Student: The target is a bacterial DUF1232 domain-containing protein.

Target sequence: MDKTKEYANHFQKWIDNYADDTRVIMAVAQDSKLPAEFRRLAIGTLNYNLKQLDLIPDFYTPVGLIDDAMIIRVFARLTLDDAIQMSDDRIKRRLVQMAEEDAVLQEFCGEVLYNALVKYVKAQPDRKVRQRDAKIVMDNPSIMKEFMDDLELEIRGYEGSIIENHEEVIKDLKSFLKLKLVG

Starting minibinder: PSAAELAAQVRDLLGRLDDFFDRVAEGTESGDAMLRAYEELMRIGIKILHGLNDRPESPAKERQLAEVNAKLRRLDREAEKIVEAQWRARQ

Modelled complex:
Amino acid sequence: MDKTKEYANHFQKWIDNYADDTRVIMAVAQDSKLPAEFRRLAIGTLNYNLKQLDLIPDFYTPVGLIDDAMIIRVFARLTLDDAIQMSDDRIKRRLVQMAEEDAVLQEFCGEVLYNALVKYVKAQPDRKVRQRDAKIVMDNPSIMKEFMDDLELEIRGYEGSIIENHEEVIKDLKSFLKLKLVG
Amino acid sequence: PSAAELAAQVRDLLGRLDDFFDRVAEGTESGDAMLRAYEELMRIGIKILHGLNDRPESPAKERQLAEVNAKLRRLDREAEKIVEAQWRARQ
Repeated sequence: MDKTKEYANHFQKWIDNYADDTRVIMAVAQDSKLPAEFRRLAIGTLNYNLKQLDLIPDFYTPVGLIDDAMIIRVFARLTLDDAIQMSDDRIKRRLVQMAEEDAVLQEFCGEVLYNALVKYVKAQPDRKVRQRDAKIVMDNPSIMKEFMDDLELEIRGYEGSIIENHEEVIKDLKSFLKLKLVG
Repeated sequence: PSAAELAAQVRDLLGRLDDFFDRVAEGTESGDAMLRAYEELMRIGIKILHGLNDRPESPAKERQLAEVNAKLRRLDREAEKIVEAQWRARQ
């Protein structure tokens, strides 16, 4: 069985949905009625999208598009208990689906690498990107507005990509993850 | 590539990384030029990691992976500093 093609096909669907998935997370971040930690982790996850040098640099296309999609699925898995309590059925269903898609990452990464990825996602709310961390964004409505405007620009500029050389892309992805997360 | 060819590639990469770090310390090149150098070195580095990871486990493989990983992580940290400096300059 060729798992490489199977993983590449999953990742292709995820990067195709980037804009819609990101907007779902933006809805969580902006909803002041949701639990603070749910929002905090959402903002950290979104802030990652604004990093130029993240786990996989943007110049390494299409590999560099996949890490954003991976981070979103880990976020959804970590916050599933909060997502199932949401009243907006469309947002809830998409978050639950992304949490289920995280099973692909658990298999792809294996235990050691996946645990490192989870730790990395949990650390994102405390990291500053463009001089903002999750606390600054949550505490300052004008900064939240600026943050959302920045994210909208990223979404509108998103071009996507086709994953063509499956074996090379999957090997590059795993090498970057090992380099950045384990060591 | 053969074990000898890969070892030569590792030595060449490590030398190029040291050159990059010297260029950062000199501070005379533009951020854009340095980020282009970063991109080239990271592409080469990832392919060398492919080759190393494909080799049978051995003390030599372990040493080579440790050396390459350490310098690539430093390369990444230096590039992050350059990106942050460019962002600050735009404000």

Tutor: The structures and binding outcomes discussed here are all computed predictions, not measurements.

Student: What does N69→T do in the binder's third helix?

Tutor: Predicted affinity stays about the same. Threonine rests against target L179 just as asparagine does, so either small polar side chain seems adequate. Binder H50 and R73 pick up hydrogen bonds to target S175 and the K178 backbone, respectively, without a clear benefit. The starting design remains the running best.

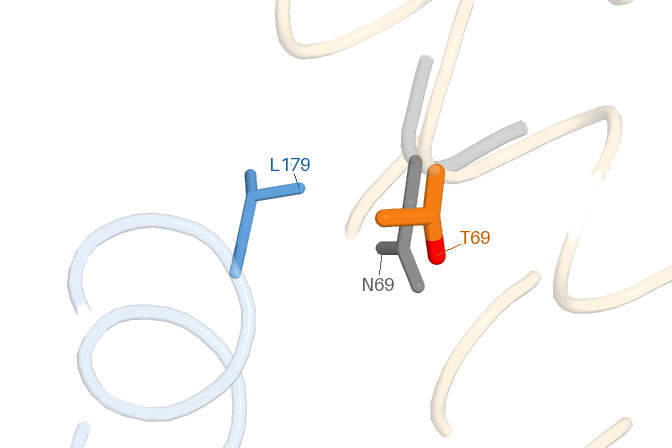
N69→T beside target L179, with the old side chain in gray, the new one in orange and target residues in blue. Throughout, dashed lines are the polar contacts of just the one model drawn; only those that persist from model to model count as bonds in the text.

Student: What about R88→E, near the end of that helix?

Tutor: The variant is computed to be neutral and is set aside. Both arginine and glutamate only graze target Q131, which probably explains why reversing the charge matters so little.

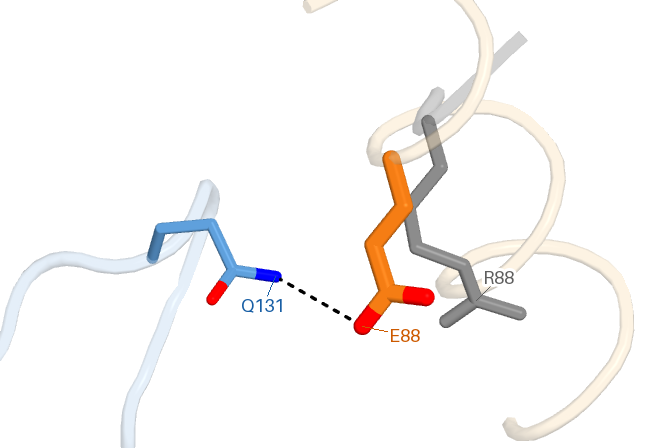
R88→E with target Q131.

Student: How does L72→I fare, also in helix 3?

Tutor: It underperforms in silico, so leucine stays. Both isomers touch target L179, but binder D76 loses its close packing with target K180, while binder R73 gains a hydrogen bond to the target G183 backbone. Isoleucine branches closer to the main chain, and that may alter how the helix sits.

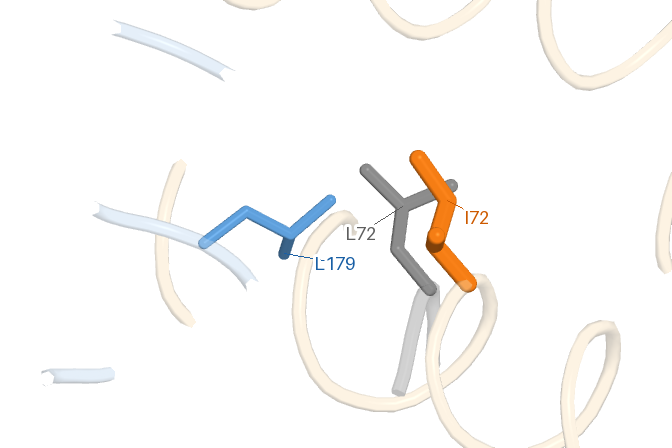
L72→I with target L179.

Student: And next door, R73→G?

Tutor: That is expected to be a weaker binder and is dropped. Arginine hydrogen-bonds to the backbone of target L179 and V182 and lies against G183, whereas glycine hardly reaches L179. Binder I46 also loses contact with target Y60, and a new salt bridge from binder E80 to target K51 does not compensate. Losing the side chain's reach is a likely cause, and glycine also tends to destabilize helices.

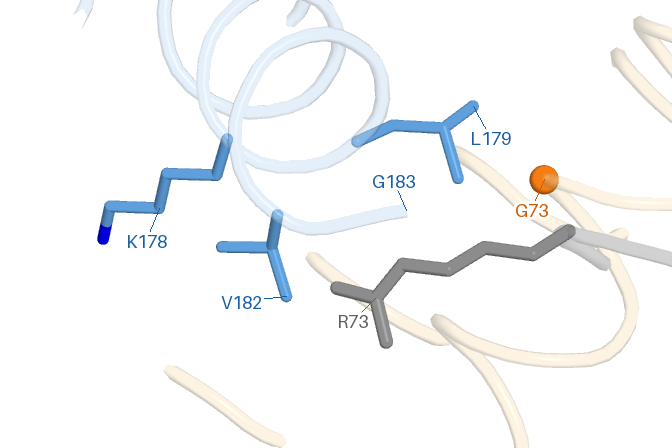
R73→G with target K178, L179, V182 and G183.

Student: What happens with R43→W in helix 2?

Tutor: Predicted affinity is essentially level, and arginine stays. Tryptophan still lies against target F59 and Y60 but gives up the hydrogen bond to the F59 backbone. Binder Y38, M42 and I46 also lose contacts with target P57, F59 and Y60, respectively. The large ring may offset those losses through its own packing.

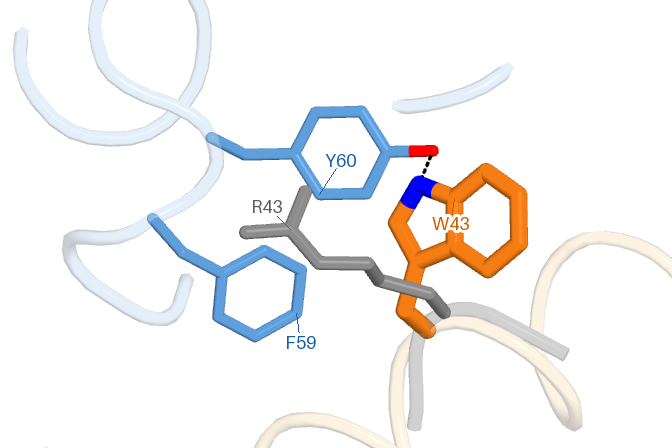
R43→W with target F59 and Y60.

Student: What does R88→Q give?

Tutor: No real change in silico, so it is not kept. Glutamine brushes target Q131 as lightly as arginine does. Positive, negative and neutral side chains all fare alike at this edge of the interface.

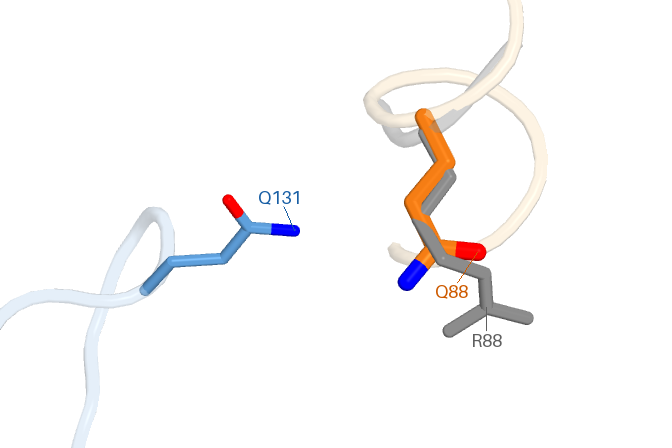
R88→Q with target Q131.

Student: How about R73→Q?

Tutor: It is computed to be on a par with the running best, which stands. Glutamine keeps the hydrogen bond to the target L179 backbone, though it lacks arginine's contacts with V182 and G183. That suggests the L179 bond is the useful part and a positive charge is optional.

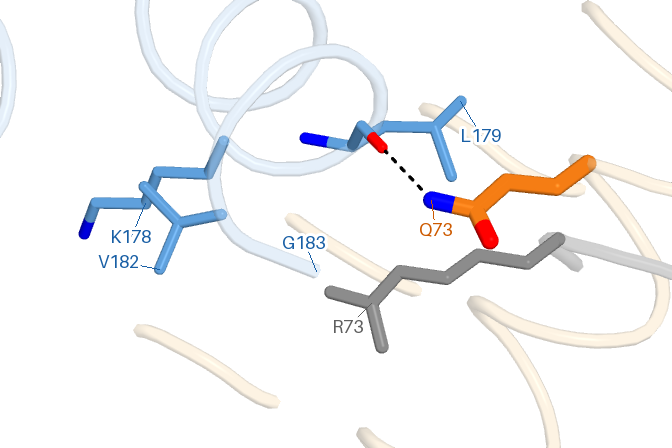
R73→Q with target K178, L179, V182 and G183.

Student: What comes of M42→F in helix 2?

Tutor: The mutation is computed to be unfavorable and is discarded. Methionine nestles against target F59 and F176. Phenylalanine retains those and adds P57 and L179, while binder D76 no longer sits snugly against target K180. A rigid ring may fit this hydrophobic patch less comfortably than flexible methionine, even though it touches more of it.

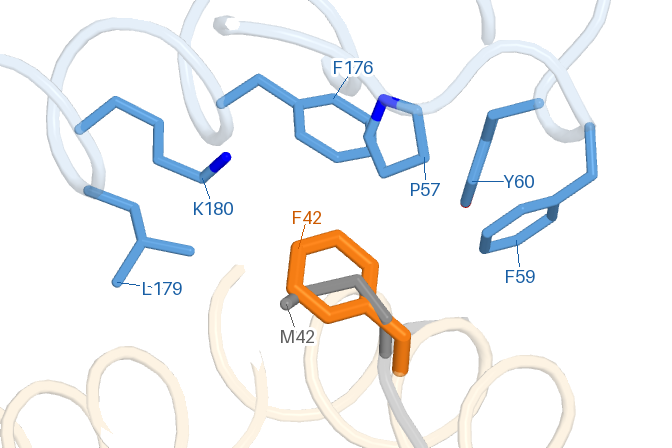
M42→F with target P57, F59, Y60, F176, L179 and K180.

Student: And R73→K?

Tutor: Predicted affinity holds roughly steady, and the running best is unchanged. Lysine leans on target L179 and hydrogen-bonds to its backbone, without arginine's contacts to V182 and G183. Binder Y38 and M42 lose touch with target F59, at no evident cost. As with glutamine, a long hydrogen-bond donor appears sufficient.

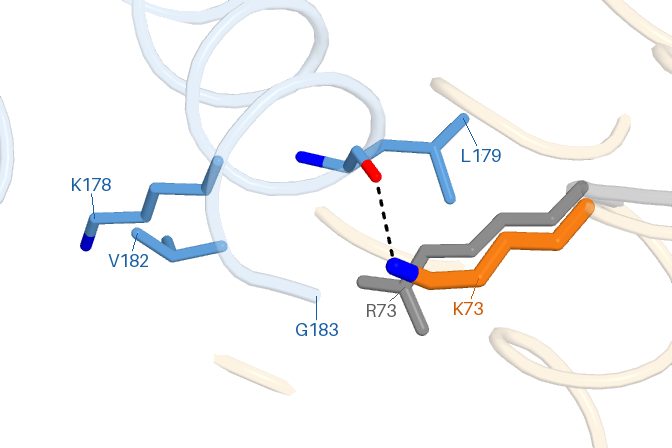
R73→K with target K178, L179, V182 and G183.

Student: What is the effect of I46→V, in helix 2?

Tutor: Predicted affinity falls, so isoleucine remains. It sits among target Y60, D172, S175 and F176, and valine, a carbon shorter, no longer reaches S175. Binder K47 also loses its salt bridge to target D172, although binder E80 gains one to target R127. This central spot seems to need the fuller side chain.

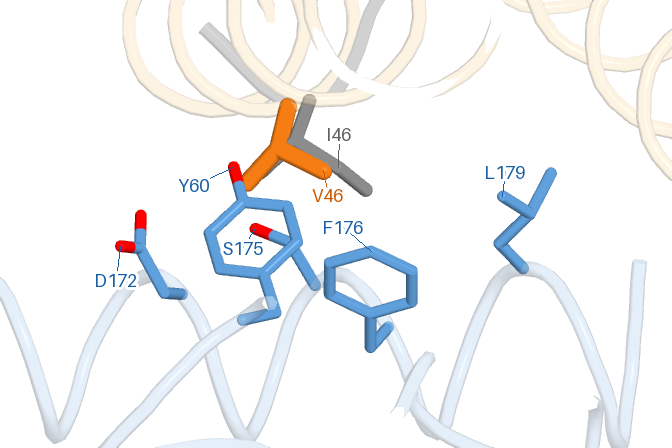
I46→V with target Y60, D172, S175, F176 and L179.

Student: What about N53→Y, farther along that helix?

Tutor: It outperforms the starting design in silico and becomes the running best. Asparagine has no lasting contact with the target, whereas tyrosine reaches target K178. An aromatic ring can lie along the hydrocarbon part of a lysine, so the gain plausibly comes from extending the interface. Y53 is carried forward.

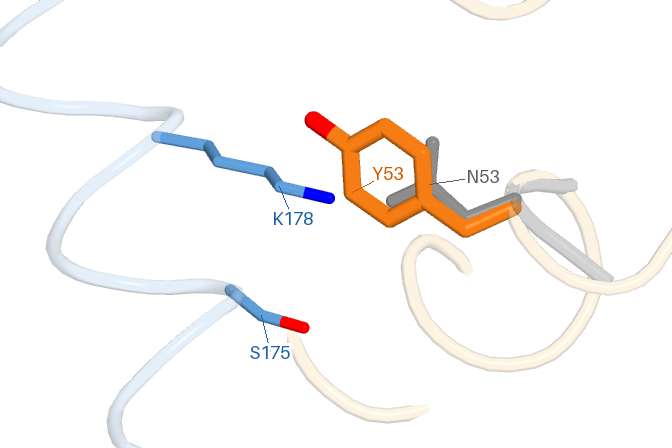
N53→Y with target S175 and K178.

Student: With Y53 in place, how does R73→S do?

Tutor: It is expected to be a weaker binder than the running best and is not adopted. Arginine here bonds to the target L179 backbone and touches G183, while serine makes only glancing contact with L179. Binder Y53 gains contact with target S175, but that is not enough. Serine can donate a hydrogen bond yet appears too short to deliver it, which fits the glycine result.

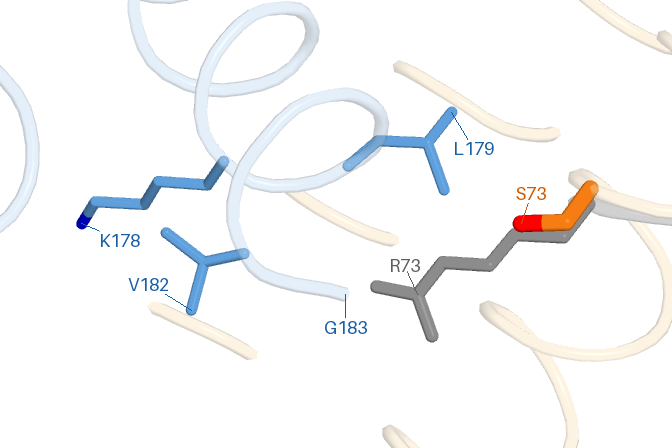
R73→S with target K178, L179, V182 and G183.

Student: And M42→R?

Tutor: Predicted affinity falls sharply, so methionine is retained. The variant has no reliably modelled binding arrangement, which leaves no new contacts to interpret. Since methionine sits against target F59 and F176, a reasonable inference is that this oily patch accommodates a charge very poorly.

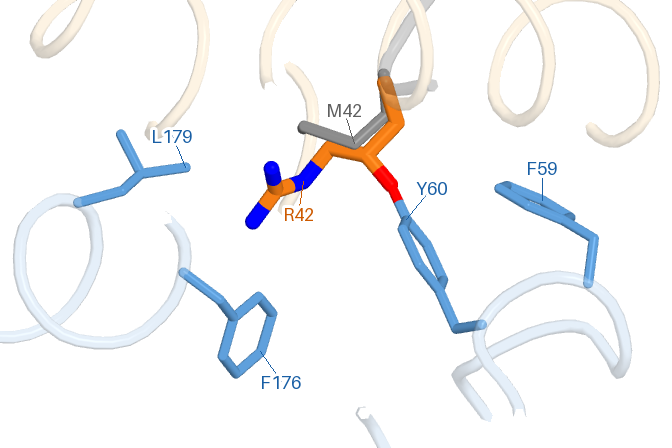
M42→R with target F59, Y60, F176 and L179.

Student: What does R88→E do now that the binder carries Y53?

Tutor: It is again computed to be neutral and is left out. Either side chain merely skims target Q131, so this position still seems to contribute little.

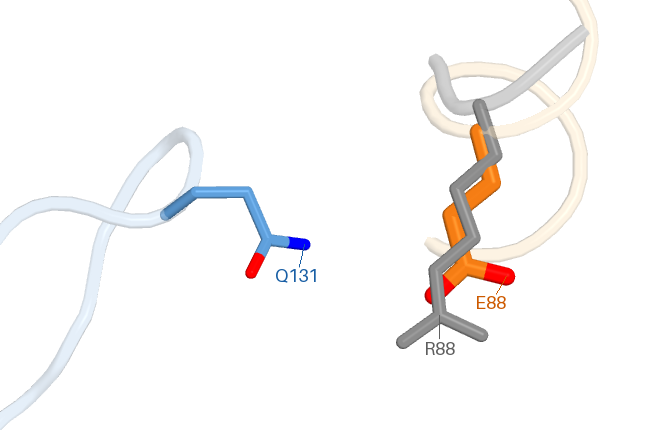
R88→E with target Q131.

Student: How does K47→A in helix 2 turn out?

Tutor: It underperforms the running best in silico, and lysine stays. K47 forms salt bridges with target E168 and D172, while alanine makes no persistent contact. Binder H50 also trades its hydrogen bond to the D172 backbone for one to target S175. The loss of charge pairing with this acidic patch is the likeliest explanation.

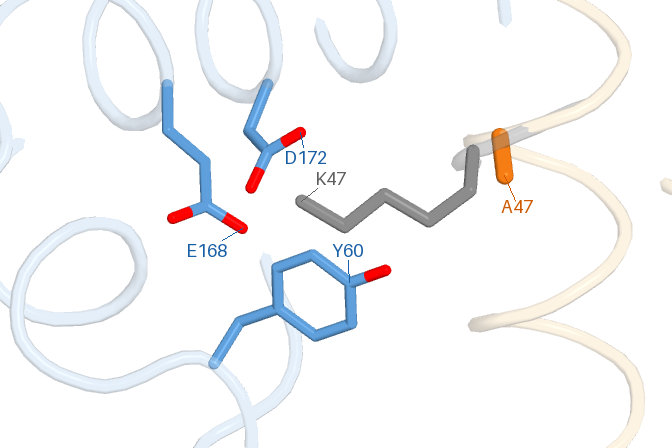
K47→A with target Y60, E168 and D172.

Student: And H50→N, one helical turn along?

Tutor: Predicted affinity rises substantially, making this the running best. Histidine lies against target K171 and D172, hydrogen-bonding to both the side chain and backbone of D172. Asparagine keeps the K171 contact and the D172 side-chain bond, gives up the backbone bond, and adds one to target S175. Its compact amide can both donate and accept, and may fit between these polar groups better than a ring. The S175 bond alone does not explain the size of the gain, since histidine makes one too in the N69→T and K47→A variants.

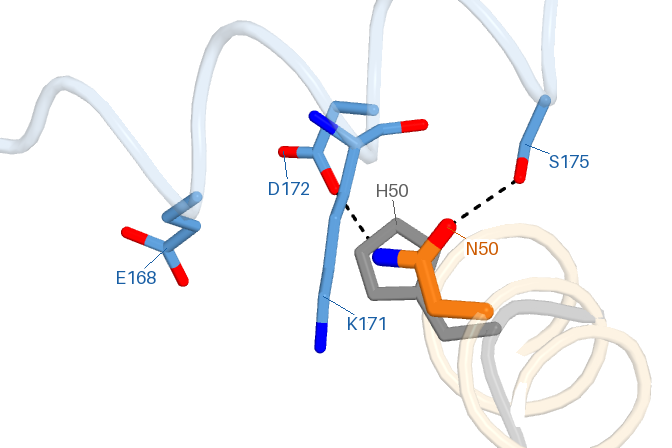
H50→N with target E168, K171, D172 and S175.

Student: Which design is best overall?

Tutor: The one carrying H50→N/N53→Y. It is expected to be a much stronger binder than the starting design, and its interface is modelled with confidence.

Final sequence: PSAAELAAQVRDLLGRLDDFFDRVAEGTESGDAMLRAYEELMRIGIKILNGLYDRPESPAKERQLAEVNAKLRRLDREAEKIVEAQWRARQ

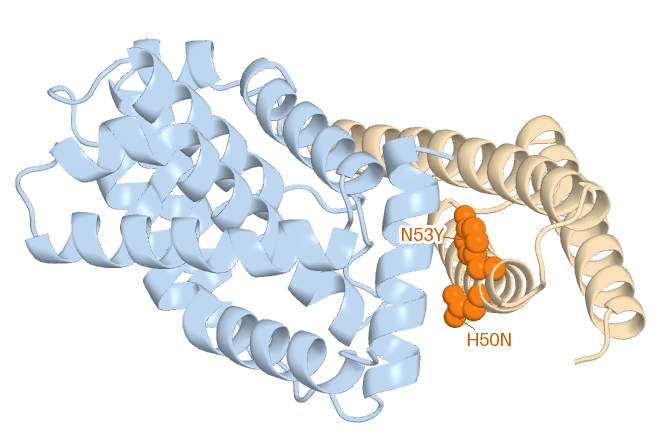
The whole final complex, with the target in pale blue, the binder in pale orange and the side chains that differ from the start as orange spheres.

Student: So what does this target want from a binder?

Tutor: The predictions favor a closely fitted hydrophobic center with polar partners around it. On binder helix 2, flexible M42 suits target F59, F176 and L179, and I46 fills the space by Y60 and F176. Beside them, the favored side chains are a positive K47 for target E168 and D172, a compact amide at N50 for D172 and S175, and an aromatic Y53 for K178.

On helix 3, leucine is preferred at 72 against target L179, and position 73 calls for a donor long enough to reach that residue's backbone: arginine, lysine or glutamine. Binder Y38, E39, D54, D76, E80, V83 and W87 also contact the target, but their preferences are untested. Positions 43, 69 and 88 tolerate the substitutions tried, with no predicted gain.

The predictions argue most strongly against arginine at 42. They also disfavor phenylalanine there, valine at 46, isoleucine at 72, removing the charged side chain at 47, and very short residues at 73.